User: The target is the Tol-pal system-associated acyl-CoA thioesterase from Moraxella atlantae.

Target sequence: MFCQHYRVYLEDTDAGGIVYHANHLKFFERVRRDWLRESGLAGYFYADHSAAHATSEHLAHTQFVVQHAEVRYHAPLLLDSLLTVTVQSCIAKAASLSLMQAIFVEQMCLCDAQITLVCVQKHPQTGRLRPTRLPTDFLALLS

Starting binder: SEEREAIIQMENVRAELVKVGGEFYLKAYDKDGNELLNEQLDIPPDKFEEALDVAIDVFSVLRKAYKALQ

A model of the two together, with the target as the first chain:
């Protein structure tokens, strides 16, 4: 469905040249952001004041938050490896999005994940993030 | 007082879609009546079917996460 390539740099690794296990989630997030950026929906992932989400006003207050992640680590990711990070499949419901994502080196799957996101809208007065229906422009990308 | 719009019953958890002050909320309770969840939904007050669809989905997602914490 979508993929992107990332080189593992020293900052991604511990002292032994192995990617620290939390950083797999950062690679998964990067590919989701790249996927939406290439689809014209980059604003869905910007929720802070430093982001360029102001370029799309209807997206400025809508975001996806990770509610649940199931990650399986099959083998370590090594310094200087070229990762292929994927969005394999996407299932949308009324307010949630379930993704299957994976990390490959060459053709070997070294990590996979099922990630559940909830679509939320920031309350204009309280700032509270409230679950909302998936936007129709987002759903149009999945058809 | 609040108006109960729908009840979603599962094994050890009861969830309710309620309207308080014209706003939809998803509330959930354990079998002892302790409040596990109280989420305001971003759904207009005249859109009950949308609120119900969102509430069912969100409750299902949070129940899955709750099981992972057990």
């Amino acid at each position: 469905m979508f993929c992107q390539h990332y080189r593992v740099y020293l900052e991604d690794t511990d002292a032994g040249g192995i990617v620290y296990h939390a950083n797999h989630l950062k690679f998964f997030e990067r590919v989701r952001r790249d996927w939406l950026r290439e689809s014209g929906l980059a604003g869905y992932f910007y929720a802070d004041h430093s982001a360029a989400h102001a370029t799309s006003e209807h997206l400025a207050h809508t975001q996806f938050v990770v509610q649940h992640a199931e990650v399986r680590y099959h083998a370590p990711l090594l310094l200087d490896s070229l990762l292929t990070v994927t969005v394999q499949s996407c299932i949308a419901k009324a307010a949630s999005l379930s993704l299957m994502q994976a990390i490959f080196v060459e053709q070997m799957c070294l990590c996979d994940a099922q990630i559940t996101l909830v679509c939320v809208q920031k309350h204009p007065q309280t700032g509270r993030l409230r679950p909302t229906r998936l936007p129709t422009d987002f759903l149009a990308l999945l058809s | 007082s609040e108006e109960r719009e729908a009840i979603i019953q599962m094994e050890n958890v009861r969830a309710e879609l309620v309207k308080v002050g014209g706003e939809f909320y998803l509330k959930a309770y354990d079998k002892d009546g302790n409040e596990l969840l109280n989420e305001q939904l971003d759904i207009p007050p005249d859109k009950f079917e949308e609120a119900l669809d969102v509430a069912i989905d969100v409750f299902s997602v949070l129940r899955k996460a709750y099981k992972a914490l057990q």

All structures and binding outcomes here come from computation, not from measurement. What happens with Q40E and D53E in the binder?

Expert: Predicted affinity increases. On the binder's fourth strand, Q40 only rests against target R130, whereas E40 reaches both R128 and R130 and forms salt bridges with them. In the helix, D53 grazes target A94, while the longer E53 pairs with R133. Binder E23, on the third strand, also gains a bridge to R130. Matching acids to these arginines probably explains the gain, though neither substitution is tested alone. Both carry forward in the best design so far.

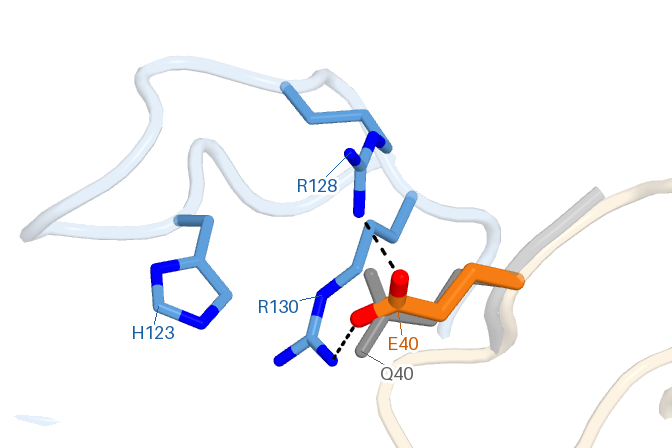
Q40E is shown with target H123, R128 and R130, with the old side chain gray, the new one orange and target residues blue. In every panel, a dashed line is a polar contact in that particular model; the text goes by what most predictions agree on, which may be fewer bonds.

User: What about E40V with V54D?

Expert: This mutant underperforms badly in silico, with no reliable binding pose. Valine cannot keep E40's salt bridges to target R128 and R130. In the helix, V54 lies against target A95 and R133, and an aspartate there may be costly to shield from water, even beside an arginine.

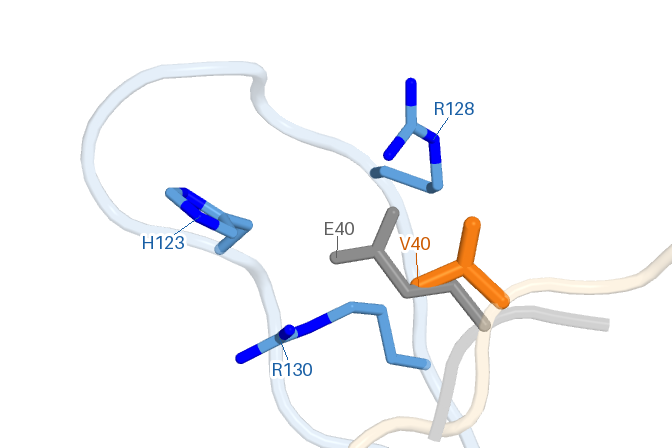
E40V is overlaid on the earlier pose, beside target H123, R128 and R130.

User: And L41Q with V54I?

Expert: Predicted affinity drops sharply, and the binder cannot be placed with confidence. L41, in the loop after the fourth strand, offers a nonpolar surface to target P131, which glutamine may match poorly. Isoleucine keeps position 54 hydrophobic but could crowd target A95 and R133. Either change might be responsible.

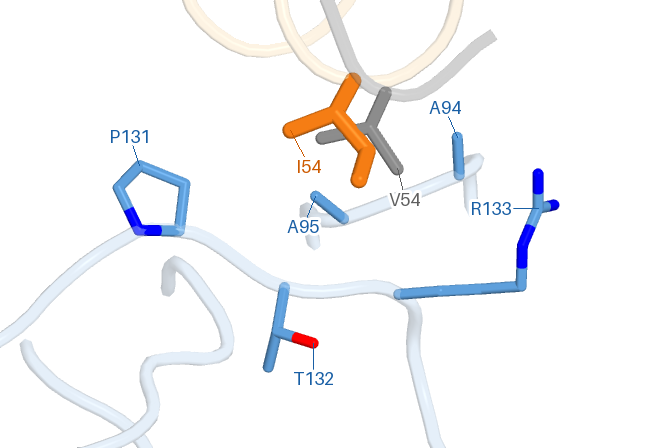
V54I is shown with target A94, A95, P131, T132 and R133.

User: How do E23D, D42L and V61T fare together?

Expert: They bring a large decrease in predicted affinity. The shorter D23 no longer reaches target R130. In the loop, L42 keeps D42's packing and its backbone hydrogen bonds to target P131 and T132, but loses the R130 salt bridge and the side-chain bond to T132. In the helix, T61 still touches target T116 but leaves Q67. Binder E40's bridge to R128 also goes, so the cost may be cumulative.

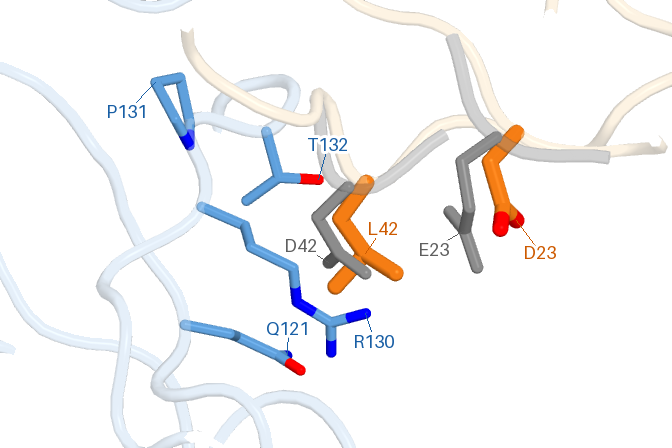
D42L and E23D are shown with target Q121, R130, P131 and T132.

User: What do E40F, D42Q and E50F do?

Expert: Predicted affinity is about unchanged, but the binder adopts a different pose. Previously, E40 and D42 paired with target R130, and E50 in the helix lay against R133. None of their replacements keeps a steady target contact, so the tie says little about what the original site tolerates. The substitutions are not kept.

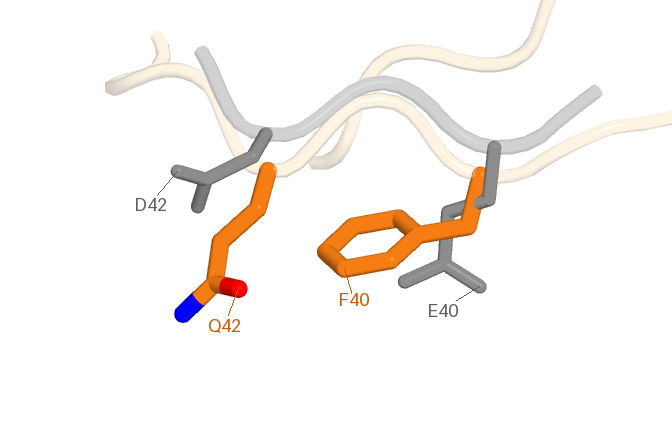
D42Q and E40F are shown with the old binder overlaid on the new pose, with no target residue near enough to draw.

User: What about A15V and E40Q?

Expert: The mutant falls far behind in silico and has no dependable pose. Q40 gives up the charge that pairs with target R128 and R130, yet the starting binder docks with that same glutamine. A15, on the second strand, has no lasting target contact, so valine might disturb the binder's fold, but the contacts cannot establish that.

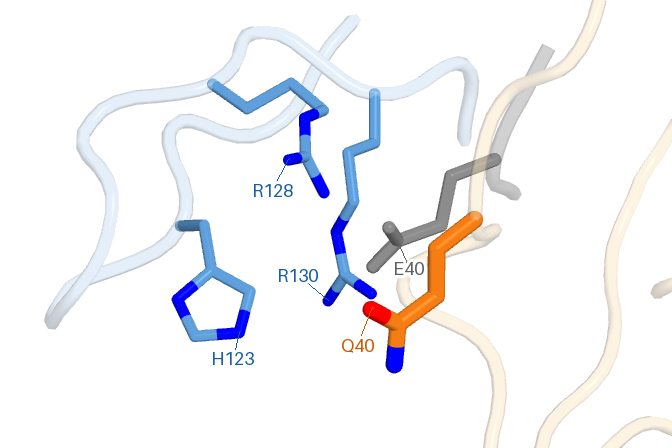
E40Q is overlaid on the earlier pose, beside target H123, R128 and R130.

User: And E23L with D42Y?

Expert: Predicted affinity holds roughly level, and neither substitution carries forward. Both positions lose their salt bridges to target R130. Y42 nevertheless lies against target Q121, R130 and T132 and keeps the backbone hydrogen bonds to P131 and T132. These two charges therefore seem dispensable here, perhaps because the aromatic ring compensates.

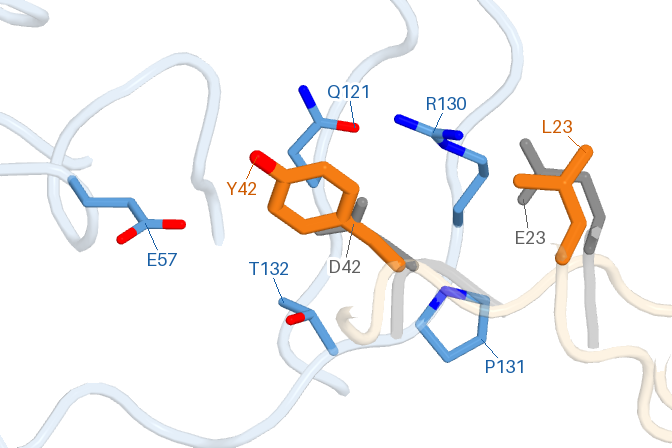
D42Y and E23L are shown with target E57, Q121, R130, P131 and T132.

User: What if D42Y comes with E40D and E53D?

Expert: Predicted affinity decreases steeply, and no convincing pose emerges. Since the previous mutant accommodates Y42, suspicion falls on the shortened acids. Aspartate has glutamate's charge but one less carbon, so position 40 may fall short of target R128 and R130, and position 53 of R133.

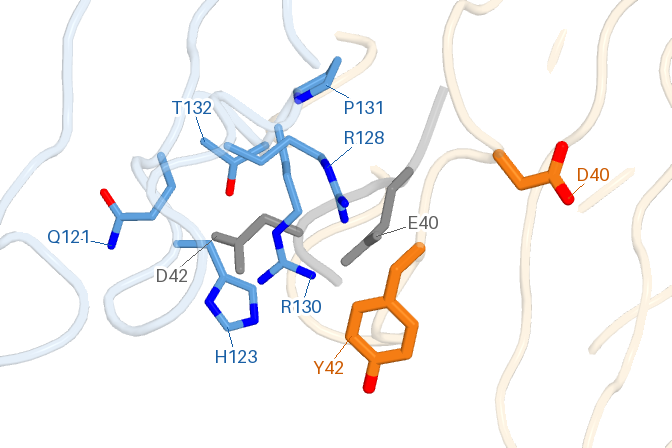
D42Y and E40D are overlaid on the earlier pose, beside target Q121, H123, R128, R130, P131 and T132.

User: How about L41K and L62M?

Expert: This pair underperforms by a wide margin in silico, leaving the pose uncertain. Lysine replaces the leucine on target P131 and brings positive charge toward an arginine-rich stretch. Methionine is a milder change to L62, which meets target Q67 from late in the helix. L41K looks the likelier cause, though it is not isolated.

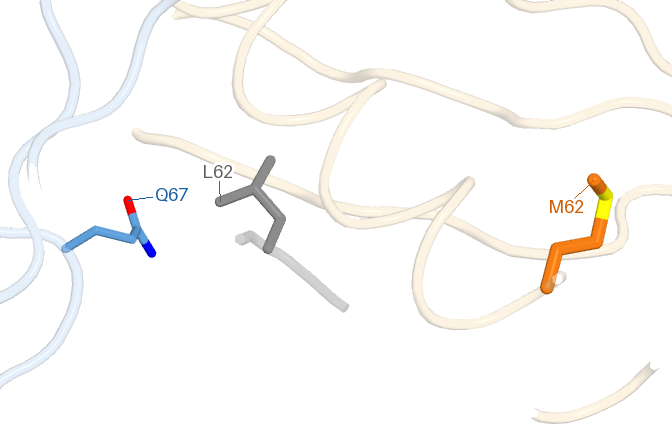
L62M is overlaid on the earlier pose, beside target Q67.

User: What happens with E23D and I43K?

Expert: The mutant performs about as well in silico as the best design so far, but docks differently. E23's bridge to target R130 is gone, as is the faint contact between loop residue I43 and target R133. Neither new residue holds onto the target, so their contacts do not explain the tie. Neither is kept.

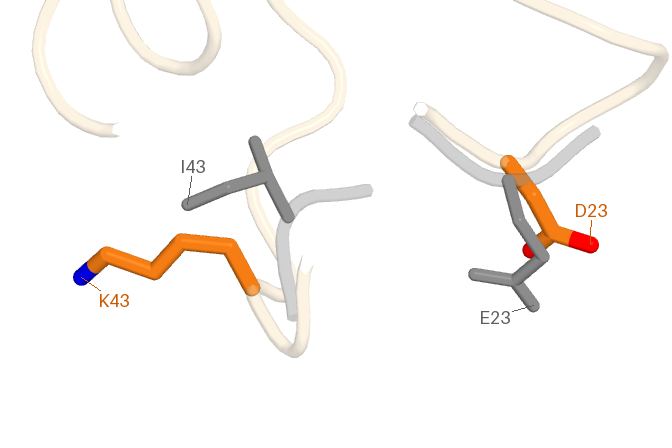
E23D and I43K are shown with the old binder overlaid on the new pose, with no target residue near enough to draw.

User: And L41Q with L62H?

Expert: Predicted affinity falls a long way, with no trustworthy pose. The leucines that touch target P131 and Q67 both become more polar. This echoes the earlier L41 mutants and suggests that the proline prefers a hydrophobic partner, although each includes a second substitution.

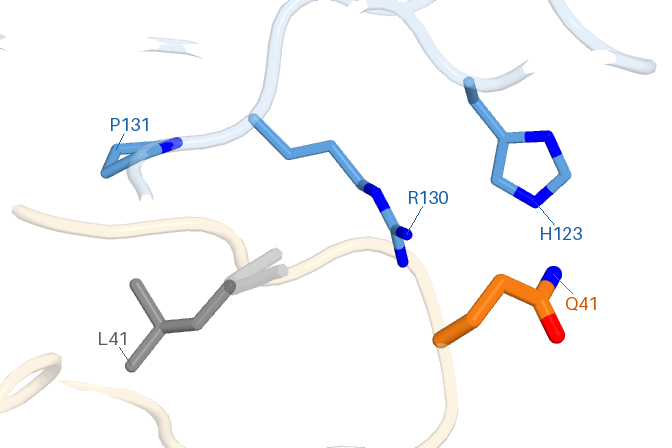
L41Q is overlaid on the earlier pose, beside target H123, R130 and P131.

User: What do D42E and L52K do?

Expert: The mutant outperforms the best design so far in silico and takes its place, carrying both substitutions forward. E42 keeps the packing, the backbone bonds and the bridge to target R130, but drops the side-chain bond to T132. Position 52, in the helix, has no stable target contact as either residue. Binder E39, on the fourth strand, now meets target P131, while E53 loses its R133 bridge. These mixed changes do not clearly explain the gain.

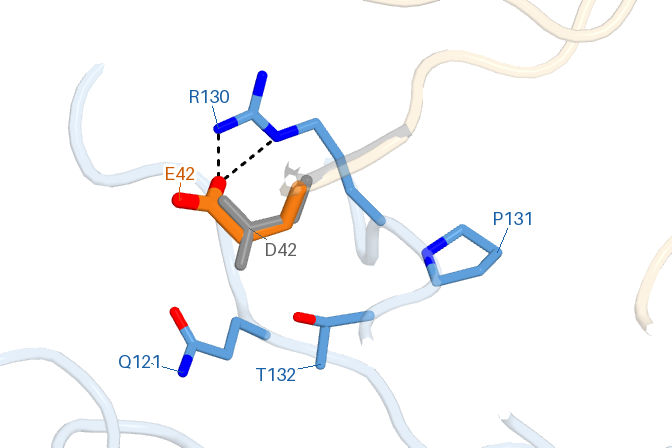
D42E is shown with target Q121, R130, P131 and T132.

User: From there, what about E39K, E42M and L62P?

Expert: Predicted affinity decreases greatly. K39 still touches target P131, but reverses a charge near the arginines. M42 retains the packing and backbone bonds without the R130 bridge, a loss the mutant with E23L and D42Y tolerates. P62 loses contact with target Q67, and because proline lacks a backbone NH, it may also distort the helix.

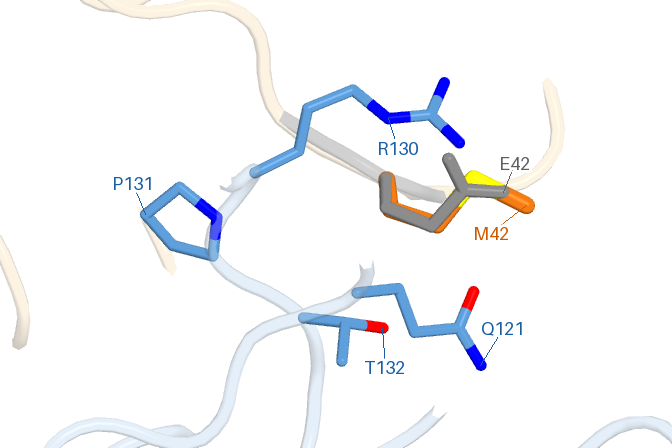
E42M is shown with target Q121, R130, P131 and T132.

User: How do V58W and L62F fare?

Expert: They underperform heavily in silico. In the helix, V58 touches target P131, and W58 extends to V118 and V120 too. Binder D57 also gains contact with target A95. However, F62 leaves target Q67, and binder E40 loses its R128 bridge. The bulky rings may shift the binder enough to outweigh the added contacts.

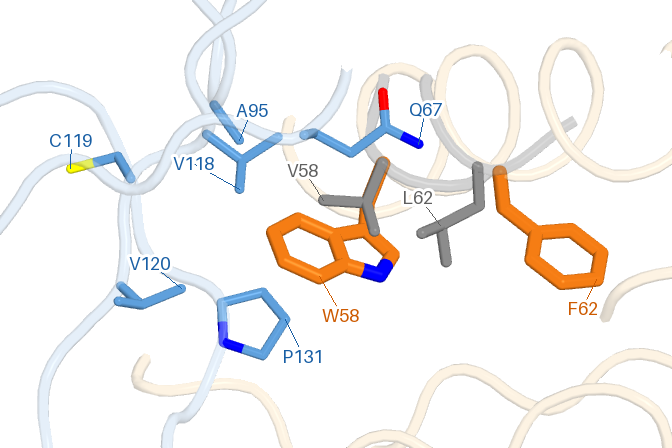
V58W and L62F are shown with target Q67, A95, V118, C119, V120 and P131.

User: What about E23D with E53F?

Expert: There is a large drop in predicted affinity, and the pose is unresolved. D23 probably cannot reach target R130, as in earlier mutants. E53 only brushes target A94 at this stage, but phenylalanine adds bulk and removes negative charge near R133, which may matter even without a steady salt bridge.

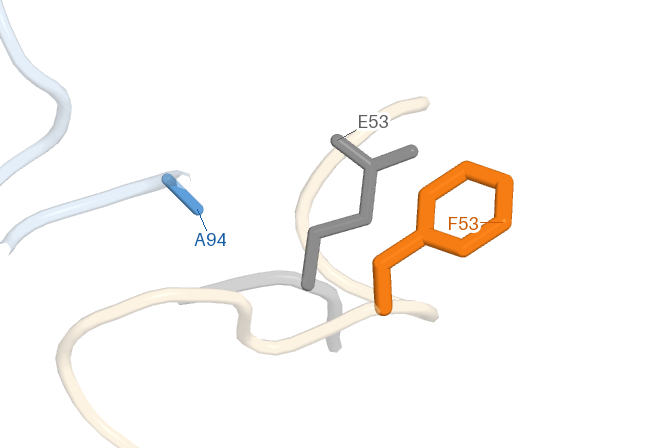
E53F is overlaid on the earlier pose, beside target A94.

User: And E23D, E53W and V61T?

Expert: This mutant also underperforms severely in silico, without a credible pose. It again shortens the acid that pairs with target R130 and puts a ring near A94. Threonine also adds a hydroxyl where V61 fits against target Q67 and T116. The previous mutant fares poorly without V61T, so that substitution's share is unclear.

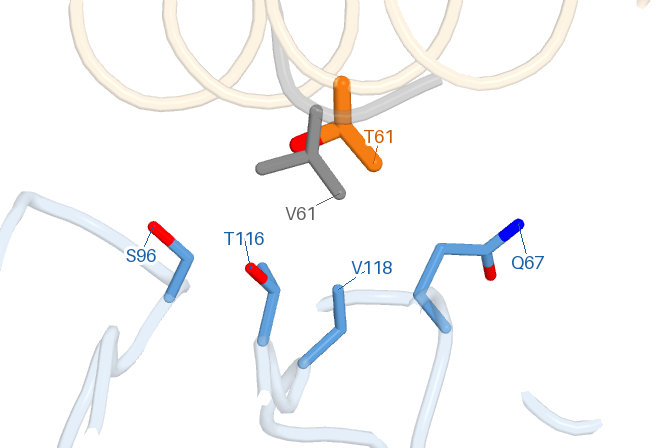
V61T is overlaid on the earlier pose, beside target Q67, S96, T116 and V118.

User: What happens with E40Q and E42D?

Expert: Predicted affinity decreases. Q40 stays against target R130 but loses the bridges to R128 and R130. D42 keeps its own R130 bridge and regains the side-chain bond to T132, while binder E39 leaves target P131. The lost charge at position 40 is a plausible cause, though both substitutions undo changes that came with earlier gains.

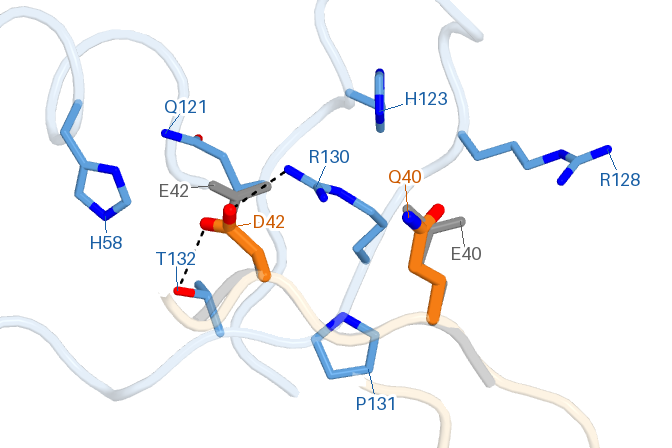
E42D and E40Q are shown with target H58, Q121, H123, R128, R130, P131 and T132.

User: How about E42A, E50D and Y66N?

Expert: Predicted affinity increases, and all three substitutions carry forward. A42 gives up the R130 bridge and the packing on target Q121 and T132, yet still touches R130 and keeps both backbone bonds. Where E50 only lies against target R133, D50 adds a salt bridge. Binder E53 regains its R133 bridge, and V54 now reaches target P131. Loop position 66 has no steady target contact before or after. A closer fit around R133 may explain the gain, but no single substitution can be credited.

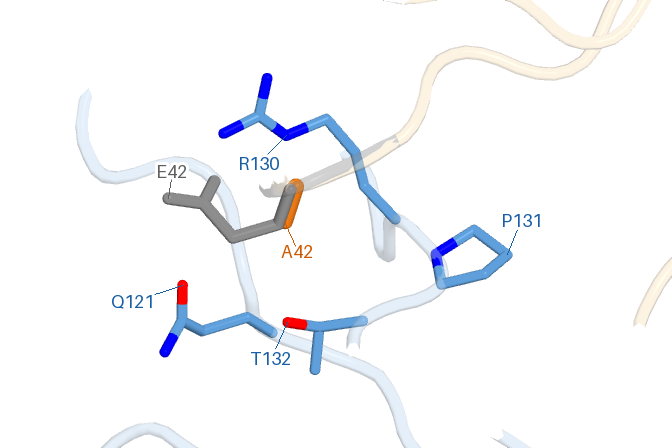
E42A is shown with target Q121, R130, P131 and T132.

User: Which design is best overall, and what does this target want?

Expert: That last mutant is the best. It far outperforms the start in silico, has a confidently predicted interface, and differs by Q40E, D42A, E50D, L52K, D53E and Y66N.

Final binder: SEEREAIIQMENVRAELVKVGGEFYLKAYDKDGNELLNEELAIPPDKFEDAKEVAIDVFSVLRKANKALQ

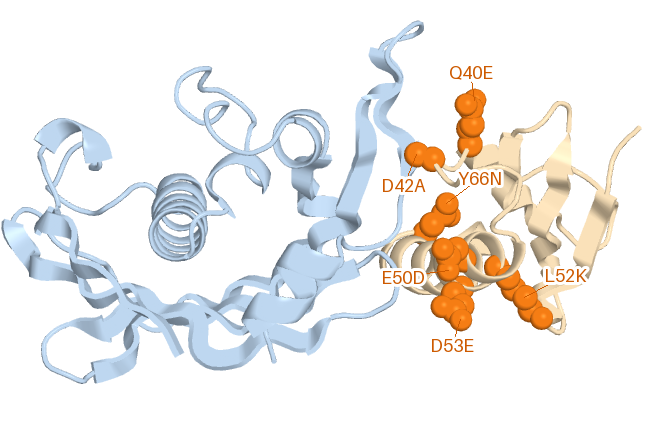
The final complex is shown with the target pale blue, the binder pale orange and side chains that differ from the start as orange spheres.

The predictions favor acids of suitable length facing the target's arginines: binder E23 and E40 for R130, and D50 and E53 for R133. Not every bridge is essential, as E23's is lost in mutants that hold level and the final E40 does without R128. At binder position 42, the backbone bonds to target P131 and T132 persist with many side chains, and alanine suffices.

They also favor modestly sized hydrophobic residues: binder L41, V54 and V58 around target P131, V61 against Q67 and T116, and L62 against Q67. Binder E39 and I43 add packing on target P131 and T132, respectively. Binder D57 hydrogen-bonds to the target backbone from A94 to S96 and to the S96 side chain, though no mutant tests its importance.

The predictions disfavor polar replacements for binder L41, V54 or V61, shortening or neutralizing E40, aromatic rings at 53 or 58, and replacing L62. Because every mutant combines substitutions, these preferences remain inferences about individual positions.